# Editing a minibinder against dihydrofolate reductase

The target was dihydrofolate reductase from Actinomycetes, the enzyme that reduces dihydrofolate to tetrahydrofolate.

Target sequence: MTVSLVWAQDLAGAIGKAGTIPWRVPEDMARFTSLTGTGTVIMGRKTWESLPTKFRPLPRRRNVVVTRNATFDAPGAEVVSGVREALDLVGGDASIMGGGQIYTSALDFATELRVTEIDVLVDGADAFAPEIDIDVWTVAARGDWETSKTGTRYRFVDYRRVSE

Its site combined hydrophobic residues, including Met29, Phe32, Leu51 and Phe55, with polar and charged ones, including Arg24, Asp28, Thr33, Arg60 and Arg61. The binder had 67 residues and three helices.

Starting binder: QSEISYRLMFAAAFDAFLEAYAKLGKKERDEKTIRKMAREIAKEFGMDEEDFEDFFDFFLEKVKKNQ

All structures and effects on binding described here came from computation, not experiment. Each trial edited the best binder so far, called the parent sequence.

## 1. Positions 10, 12, 44 and 50

This trial changed phenylalanine 10 to tyrosine, alanine 12 to serine, and glutamates 44 and 50 to arginine, spanning all three helices. The parent sequence had no reliable placement on the target, so its contacts were unknown. On this prediction, the edits would make binding no different, and they were dropped. Added hydroxyls and positive charge left the placement unresolved.

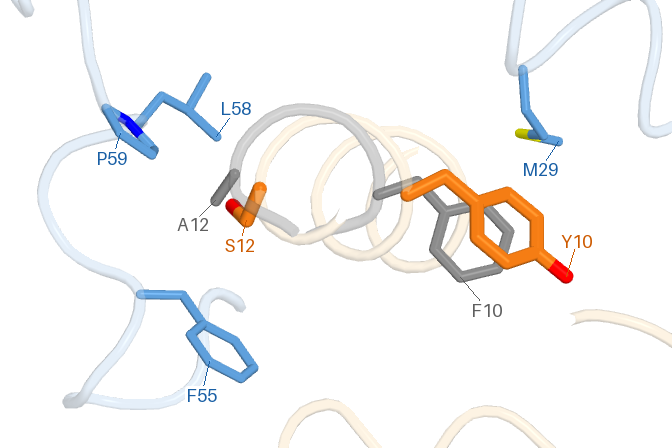
Alanine 12 to serine and phenylalanine 10 to tyrosine (old side chains gray, new orange), with target Met29, Phe55 and Leu58 (blue). In every panel, a dashed line is a polar contact in that particular model; the text follows the consensus of the predictions, so the two can differ.

## 2. Positions 54 and 58

In helix 3, the edits were aspartate 54 to histidine and phenylalanine 58 to methionine, removing a charge and making a hydrophobic side chain more flexible. Predicted binding held steady. The placement stayed uncertain, and neither edit was kept.

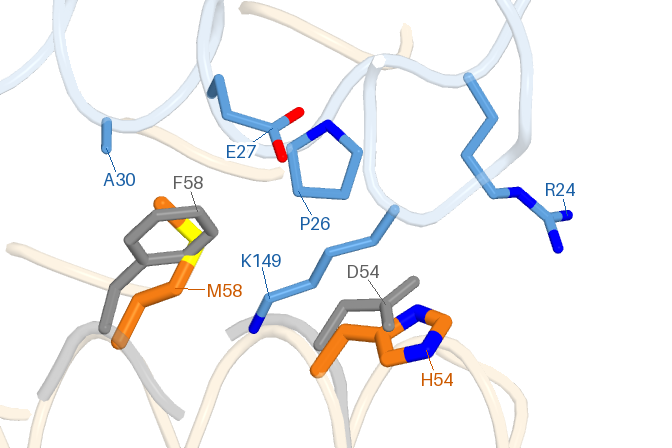
Phenylalanine 58 to methionine and aspartate 54 to histidine, with target Arg24, Pro26, Ala30 and Lys149.

## 3. Positions 11, 50 and 58

Alanine 11 to serine in helix 1 accompanied glutamate 50 to tryptophan and phenylalanine 58 to tyrosine in helix 3. These edits were predicted to leave binding essentially unchanged. No dependable interface emerged, and the parent sequence stood.

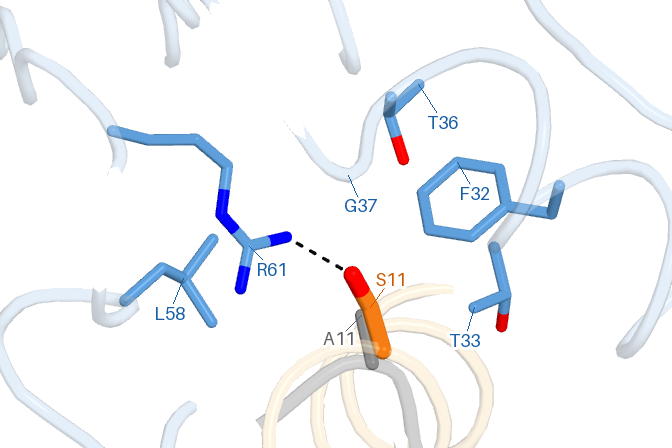
Alanine 11 to serine, with target Phe32, Thr33, Thr36 and Arg61.

## 4. Positions 3, 14, 15 and 45

The edits were glutamate 3 to serine in the opening loop, phenylalanine 14 to histidine and aspartate 15 to arginine in helix 1, and phenylalanine 45 to methionine in helix 2. They made modelled binding weaker and were discarded. There were no trustworthy contacts to explain why.

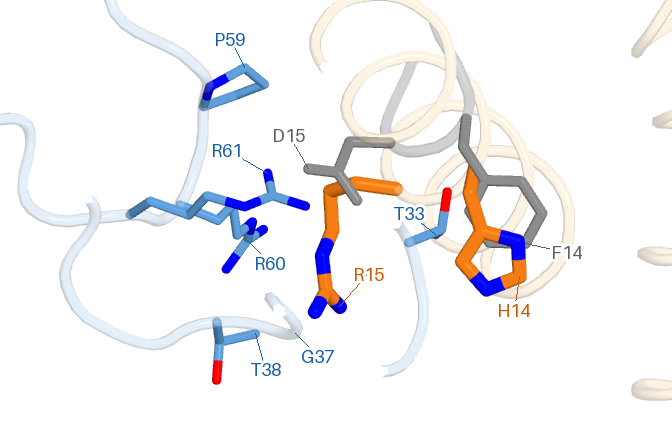
Aspartate 15 to arginine and phenylalanine 14 to histidine, with target Thr33, Arg60 and Arg61.

## 5. Position 12

A single edit, alanine 12 to leucine, enlarged a helix 1 side chain. In this variant, predicted recognition of the target was about the same. Hydrophobic bulk here did not settle the binder's placement, and alanine stayed.

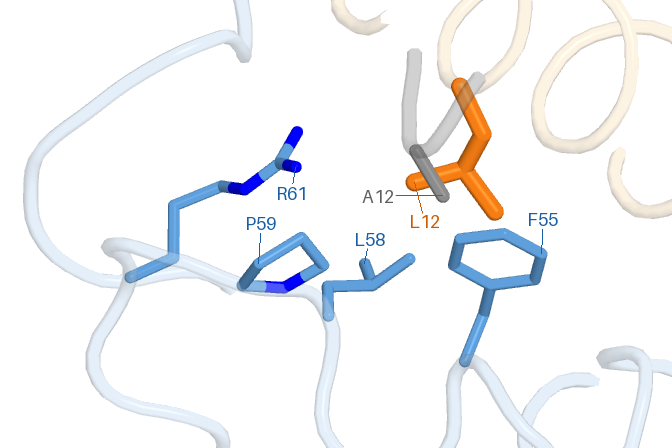
Alanine 12 to leucine, with target Phe55, Leu58 and Pro59.

## 6. Positions 7, 12, 44 and 58

Arginine 7 to phenylalanine and alanine 12 to valine made helix 1 more hydrophobic, alongside glutamate 44 to glutamine and phenylalanine 58 to tyrosine. On this prediction, the set would make binding weaker, so it was dropped. The model was too uncertain to suggest a cause.

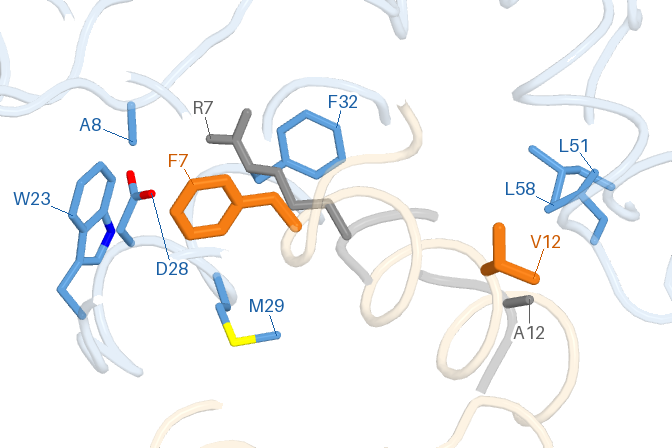
Arginine 7 to phenylalanine and alanine 12 to valine, with target Asp28, Phe32 and Leu58.

## 7. Positions 2, 3, 11 and 15

Serine 2 to proline and glutamate 3 to proline restricted the loop's backbone, while alanine 11 to aspartate and aspartate 15 to serine moved a charge along helix 1. Computed binding held steady. The interface remained undefined, and nothing was carried forward.

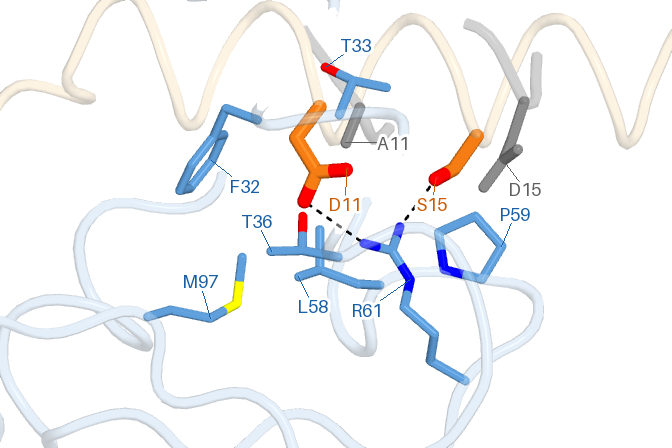
Alanine 11 to aspartate and aspartate 15 to serine, with target Phe32, Pro59 and Arg61.

## 8. Positions 4, 10 and 11

Isoleucine 4 to methionine in the loop accompanied phenylalanine 10 to histidine and alanine 11 to leucine in helix 1. The edits were predicted to strengthen binding greatly, and all entered the parent sequence.

The binder now had a credible placement. Its Met4 lay against target Phe32 and Met97, its His10 against target Met29, and its Leu11 among target Phe32, Thr33, Thr36 and Arg61. Leucine plausibly filled space that alanine could not, something polar serine and aspartate were less suited to, but no edit was tested alone.

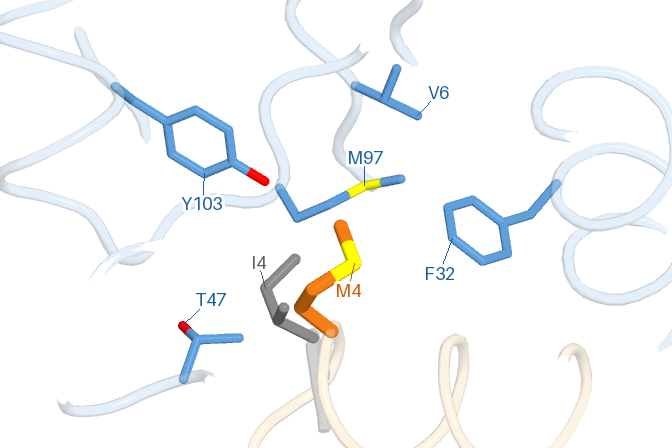
Isoleucine 4 to methionine, with target Phe32 and Met97.

## 9. Positions 8 and 58

The edits were leucine 8 to phenylalanine and phenylalanine 58 to tryptophan. Binder Leu8 had nestled among target Phe32, Leu51, Leu58 and Met97, and binder Phe58 against target Ala30 and Thr33. The pair made predicted binding far weaker and was rejected. The binder lost its defined placement, perhaps because one or both larger side chains overfilled a snug space.

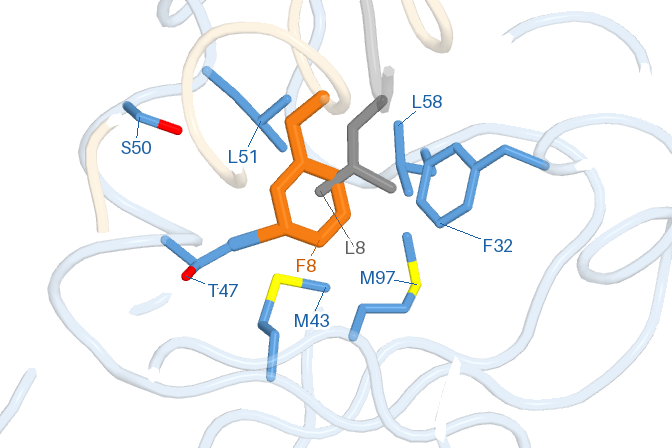
Leucine 8 to phenylalanine, with target Phe32, Leu51, Leu58 and Met97.

## 10. Position 6

Near the start of helix 1, tyrosine 6 to proline replaced a ring that had touched target Ile21. In this variant, predicted recognition was better, and proline was kept.

Binder Pro6 touched both Ile21 and Met29 of the target. Binder Arg7 gained a hydrogen bond to the backbone of target Val6, and binder Met4 traded target Phe32 for Pro52. Binder Glu3 left target Ile21 and the like-charged Asp28. Proline often suits a helix's first turn, and may have helped by repositioning this end and easing repulsion.

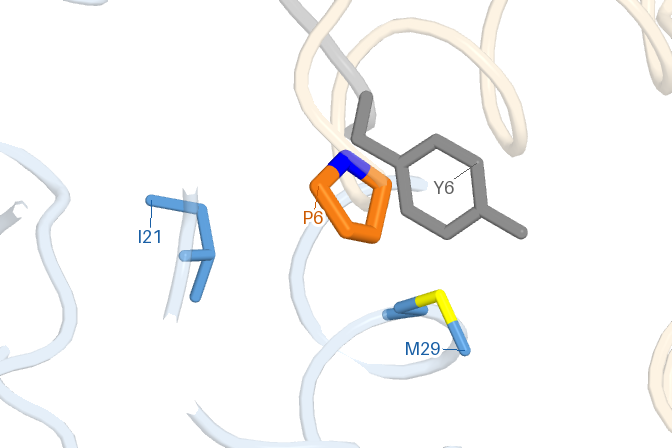
Tyrosine 6 to proline, with target Ile21 and Met29.

## 11. Positions 7 and 50

This trial changed arginine 7 to glutamine and glutamate 50 to aspartate. Binder Arg7 had contacted target Val6, Trp7 and Phe32 and formed a salt bridge with Asp28, while binder Glu50 had bridged to target Arg24. On this prediction, binding would be about the same, and the parent sequence stood.

Binder Gln7 hydrogen-bonded to target Asp28 and touched Phe32, while binder Asp50 kept only a backbone hydrogen bond to target Arg24. The lost salt bridges seemed dispensable, or were offset by new contacts.

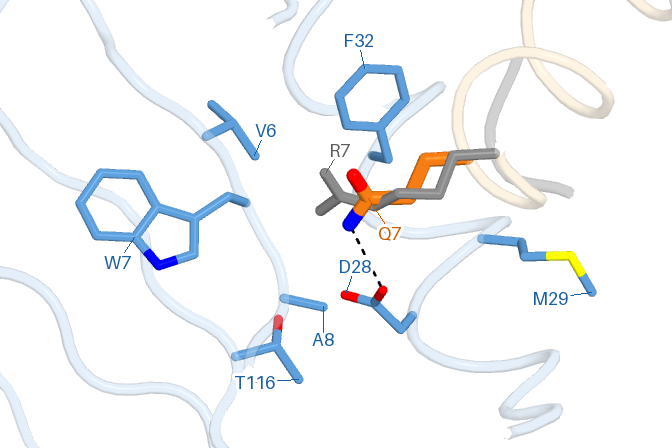
Arginine 7 to glutamine, with target Val6, Asp28 and Phe32.

## 12. Positions 3, 4, 19 and 58

The edits were glutamate 3 to arginine, methionine 4 to threonine, glutamate 19 to aspartate and phenylalanine 58 to tyrosine. Binder Glu3 had only grazed the target, whereas binder Met4 had covered target Ser50, Leu51 and Pro52. Binder Glu19 had met target Pro59 and Arg60, and binder Phe58 target Ala30 and Thr33. With these edits, predicted binding weakened sharply, and none was kept.

Binder Thr4 hydrogen-bonded to target Ser50 but lost Leu51 and Pro52, and binder Asp19 kept its bridge to target Arg60 but lost Pro59. Binder Arg3 and Tyr58 made much the same contacts as before, while hydrogen bonds to target Thr33 and Ser34 disappeared elsewhere. Reduced packing by the shorter side chains probably contributed.

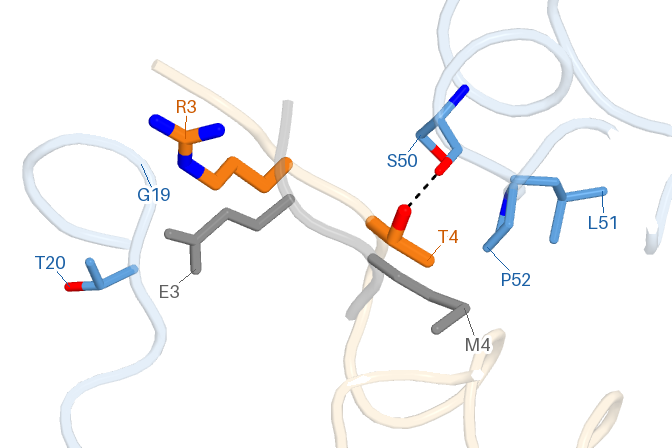
Methionine 4 to threonine and glutamate 3 to arginine, with target Gly19, Ser50, Leu51 and Pro52.

## 13. Positions 7, 51 and 54

This trial changed arginine 7 to tryptophan, aspartate 51 to tryptophan and aspartate 54 to tyrosine. The arginine had paired with target Asp28, both aspartates with target Arg24, and binder Asp54 also with target Lys149. The edits were predicted to weaken binding greatly and were discarded.

The binder shifted. Its Trp7 met target Ile21, Phe32 and Tyr103, its Trp51 target Arg24, and its Tyr54 target Thr150. Aromatic contacts apparently could not replace the complementary charges.

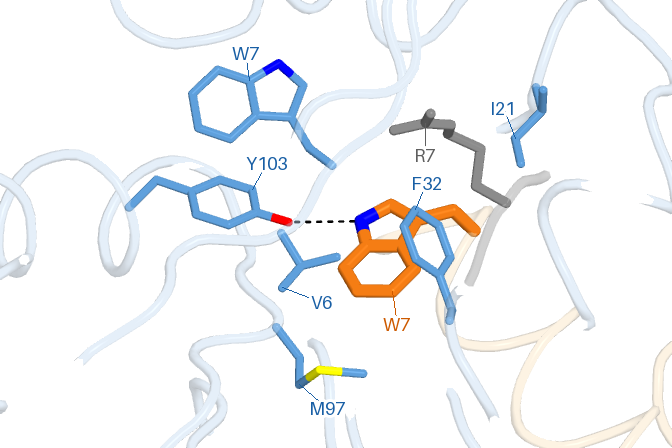
Arginine 7 to tryptophan, with the old binder laid onto the new pose beside target Ile21, Phe32 and Tyr103.

## 14. Positions 15, 22, 45 and 50

The edits were aspartate 15 to serine, alanine 22 to glutamate, phenylalanine 45 to isoleucine and glutamate 50 to aspartate. Binder Asp15 had bridged to target Arg60 and Arg61, while binder Ala22 had lacked a stable partner. Binder Phe45 and Glu50 had met target Phe55 and Arg24, respectively. Predicted recognition was better, and this variant became the parent sequence.

Binder Ser15 hydrogen-bonded to target Arg61, and binder Glu22 took over the bridge to target Arg60. Binder Ile45 touched target Pro52 and Phe55, and binder Ile41 also reached that ring. Binder Asp50 again kept only its backbone hydrogen bond. Relocated charge and broader hydrophobic packing may both have helped.

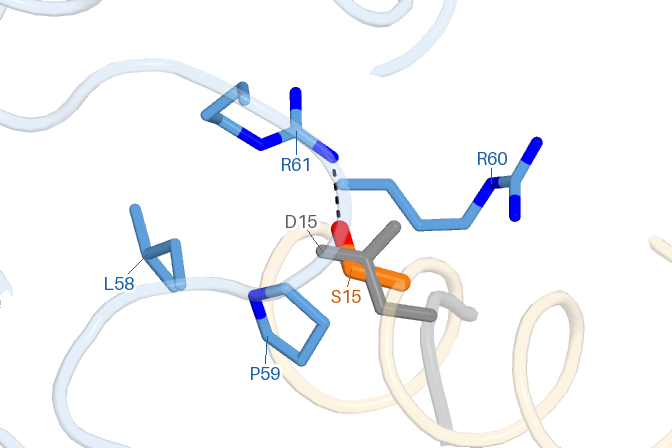
Aspartate 15 to serine, with target Pro59, Arg60 and Arg61.

## 15. Positions 10 and 41

This trial changed histidine 10 to valine and, in helix 2, isoleucine 41 to lysine. The histidine had touched target Met29 and hydrogen-bonded to Thr33, and the isoleucine had rested on target Phe55. On this prediction, the pair would make binding weaker, so it was dropped.

Binder Val10 retained only target Met29, and binder Lys41 scarcely reached target Phe55. Either the lost hydrogen bond or the poorer hydrophobic contact could have been responsible.

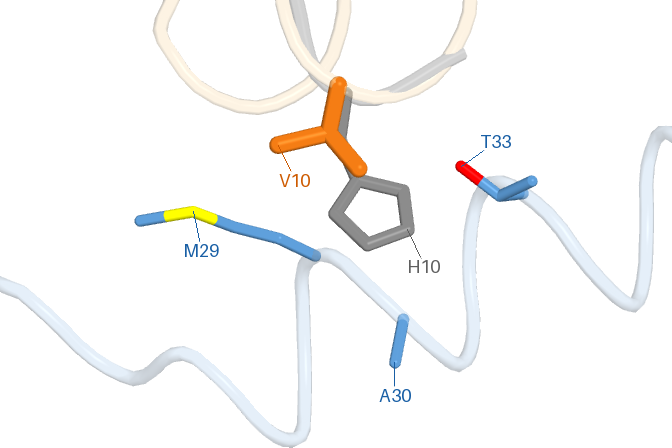
Histidine 10 to valine, with target Met29, Ala30 and Thr33.

## 16. Positions 7 and 14

Arginine 7 to glutamine returned, now with phenylalanine 14 to valine. The arginine had contacted target Val6, Trp7, Asp28 and Phe32, and the phenylalanine target Thr33. With these edits, predicted binding improved, and both were kept.

Binder Gln7 hydrogen-bonded to target Asp28 and lay against Phe32, while binder Val14 only brushed target Thr33. Binder His10 gained contact with target Ala30, and binder Phe55 with target Met29, though other contacts were lost. Since glutamine had brought no gain in trial 11, the smaller valine may have let its neighbours settle. The parent sequence had also changed, however, so the cause remained uncertain.

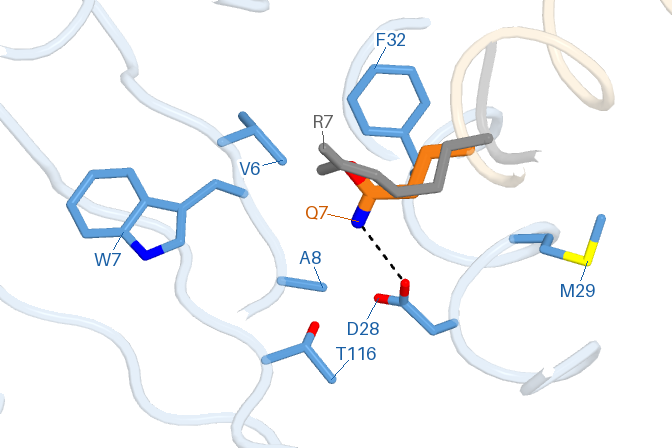
Arginine 7 to glutamine, with target Trp7, Asp28 and Phe32.

## What this target wanted from a binder

Trial 16 gave the best design, combining the edits from trials 8, 10, 14 and 16. Its interface was confidently modelled, and its predicted binding was far better than the start's.

Final binder: QSEMSPQLMHLAAVSAFLEAYEKLGKKERDEKTIRKMAREIAKEIGMDEDDFEDFFDFFLEKVKKNQ

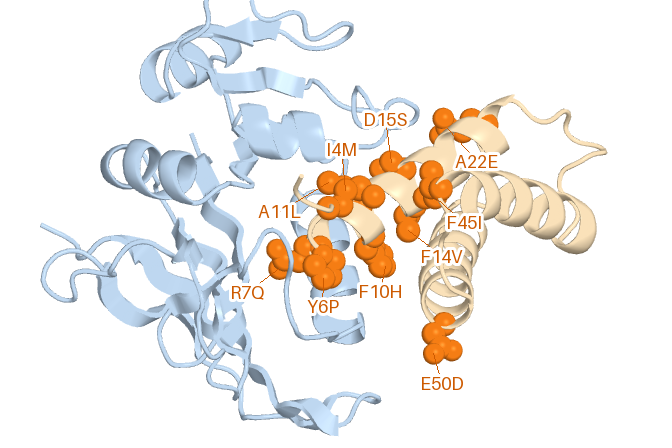
The final complex, with the target pale blue, the binder pale orange and side chains that differ from the start as orange spheres.

The predictions favored aliphatic packing: binder Met4 and Leu8 around target Leu51, binder Leu11 against target Phe32, and binder Ile41 and Ile45 on target Phe55. They also favored proline at binder position 6, the only retained edit tested alone.

Around that packing, they favored hydrogen-bonding side chains at binder positions 7, 10 and 15, facing target Asp28, Thr33 and Arg61. Acidic residues suited binder position 22, opposite target Arg60, and positions 51 and 54, opposite target Arg24.

With the caution that these edits came in groups, the predictions argued against aromatic rings at binder positions 7 and 8, tryptophan at 58, a short polar residue at 4, valine at 10, lysine at 41, and aromatic replacements for the aspartates at 51 and 54.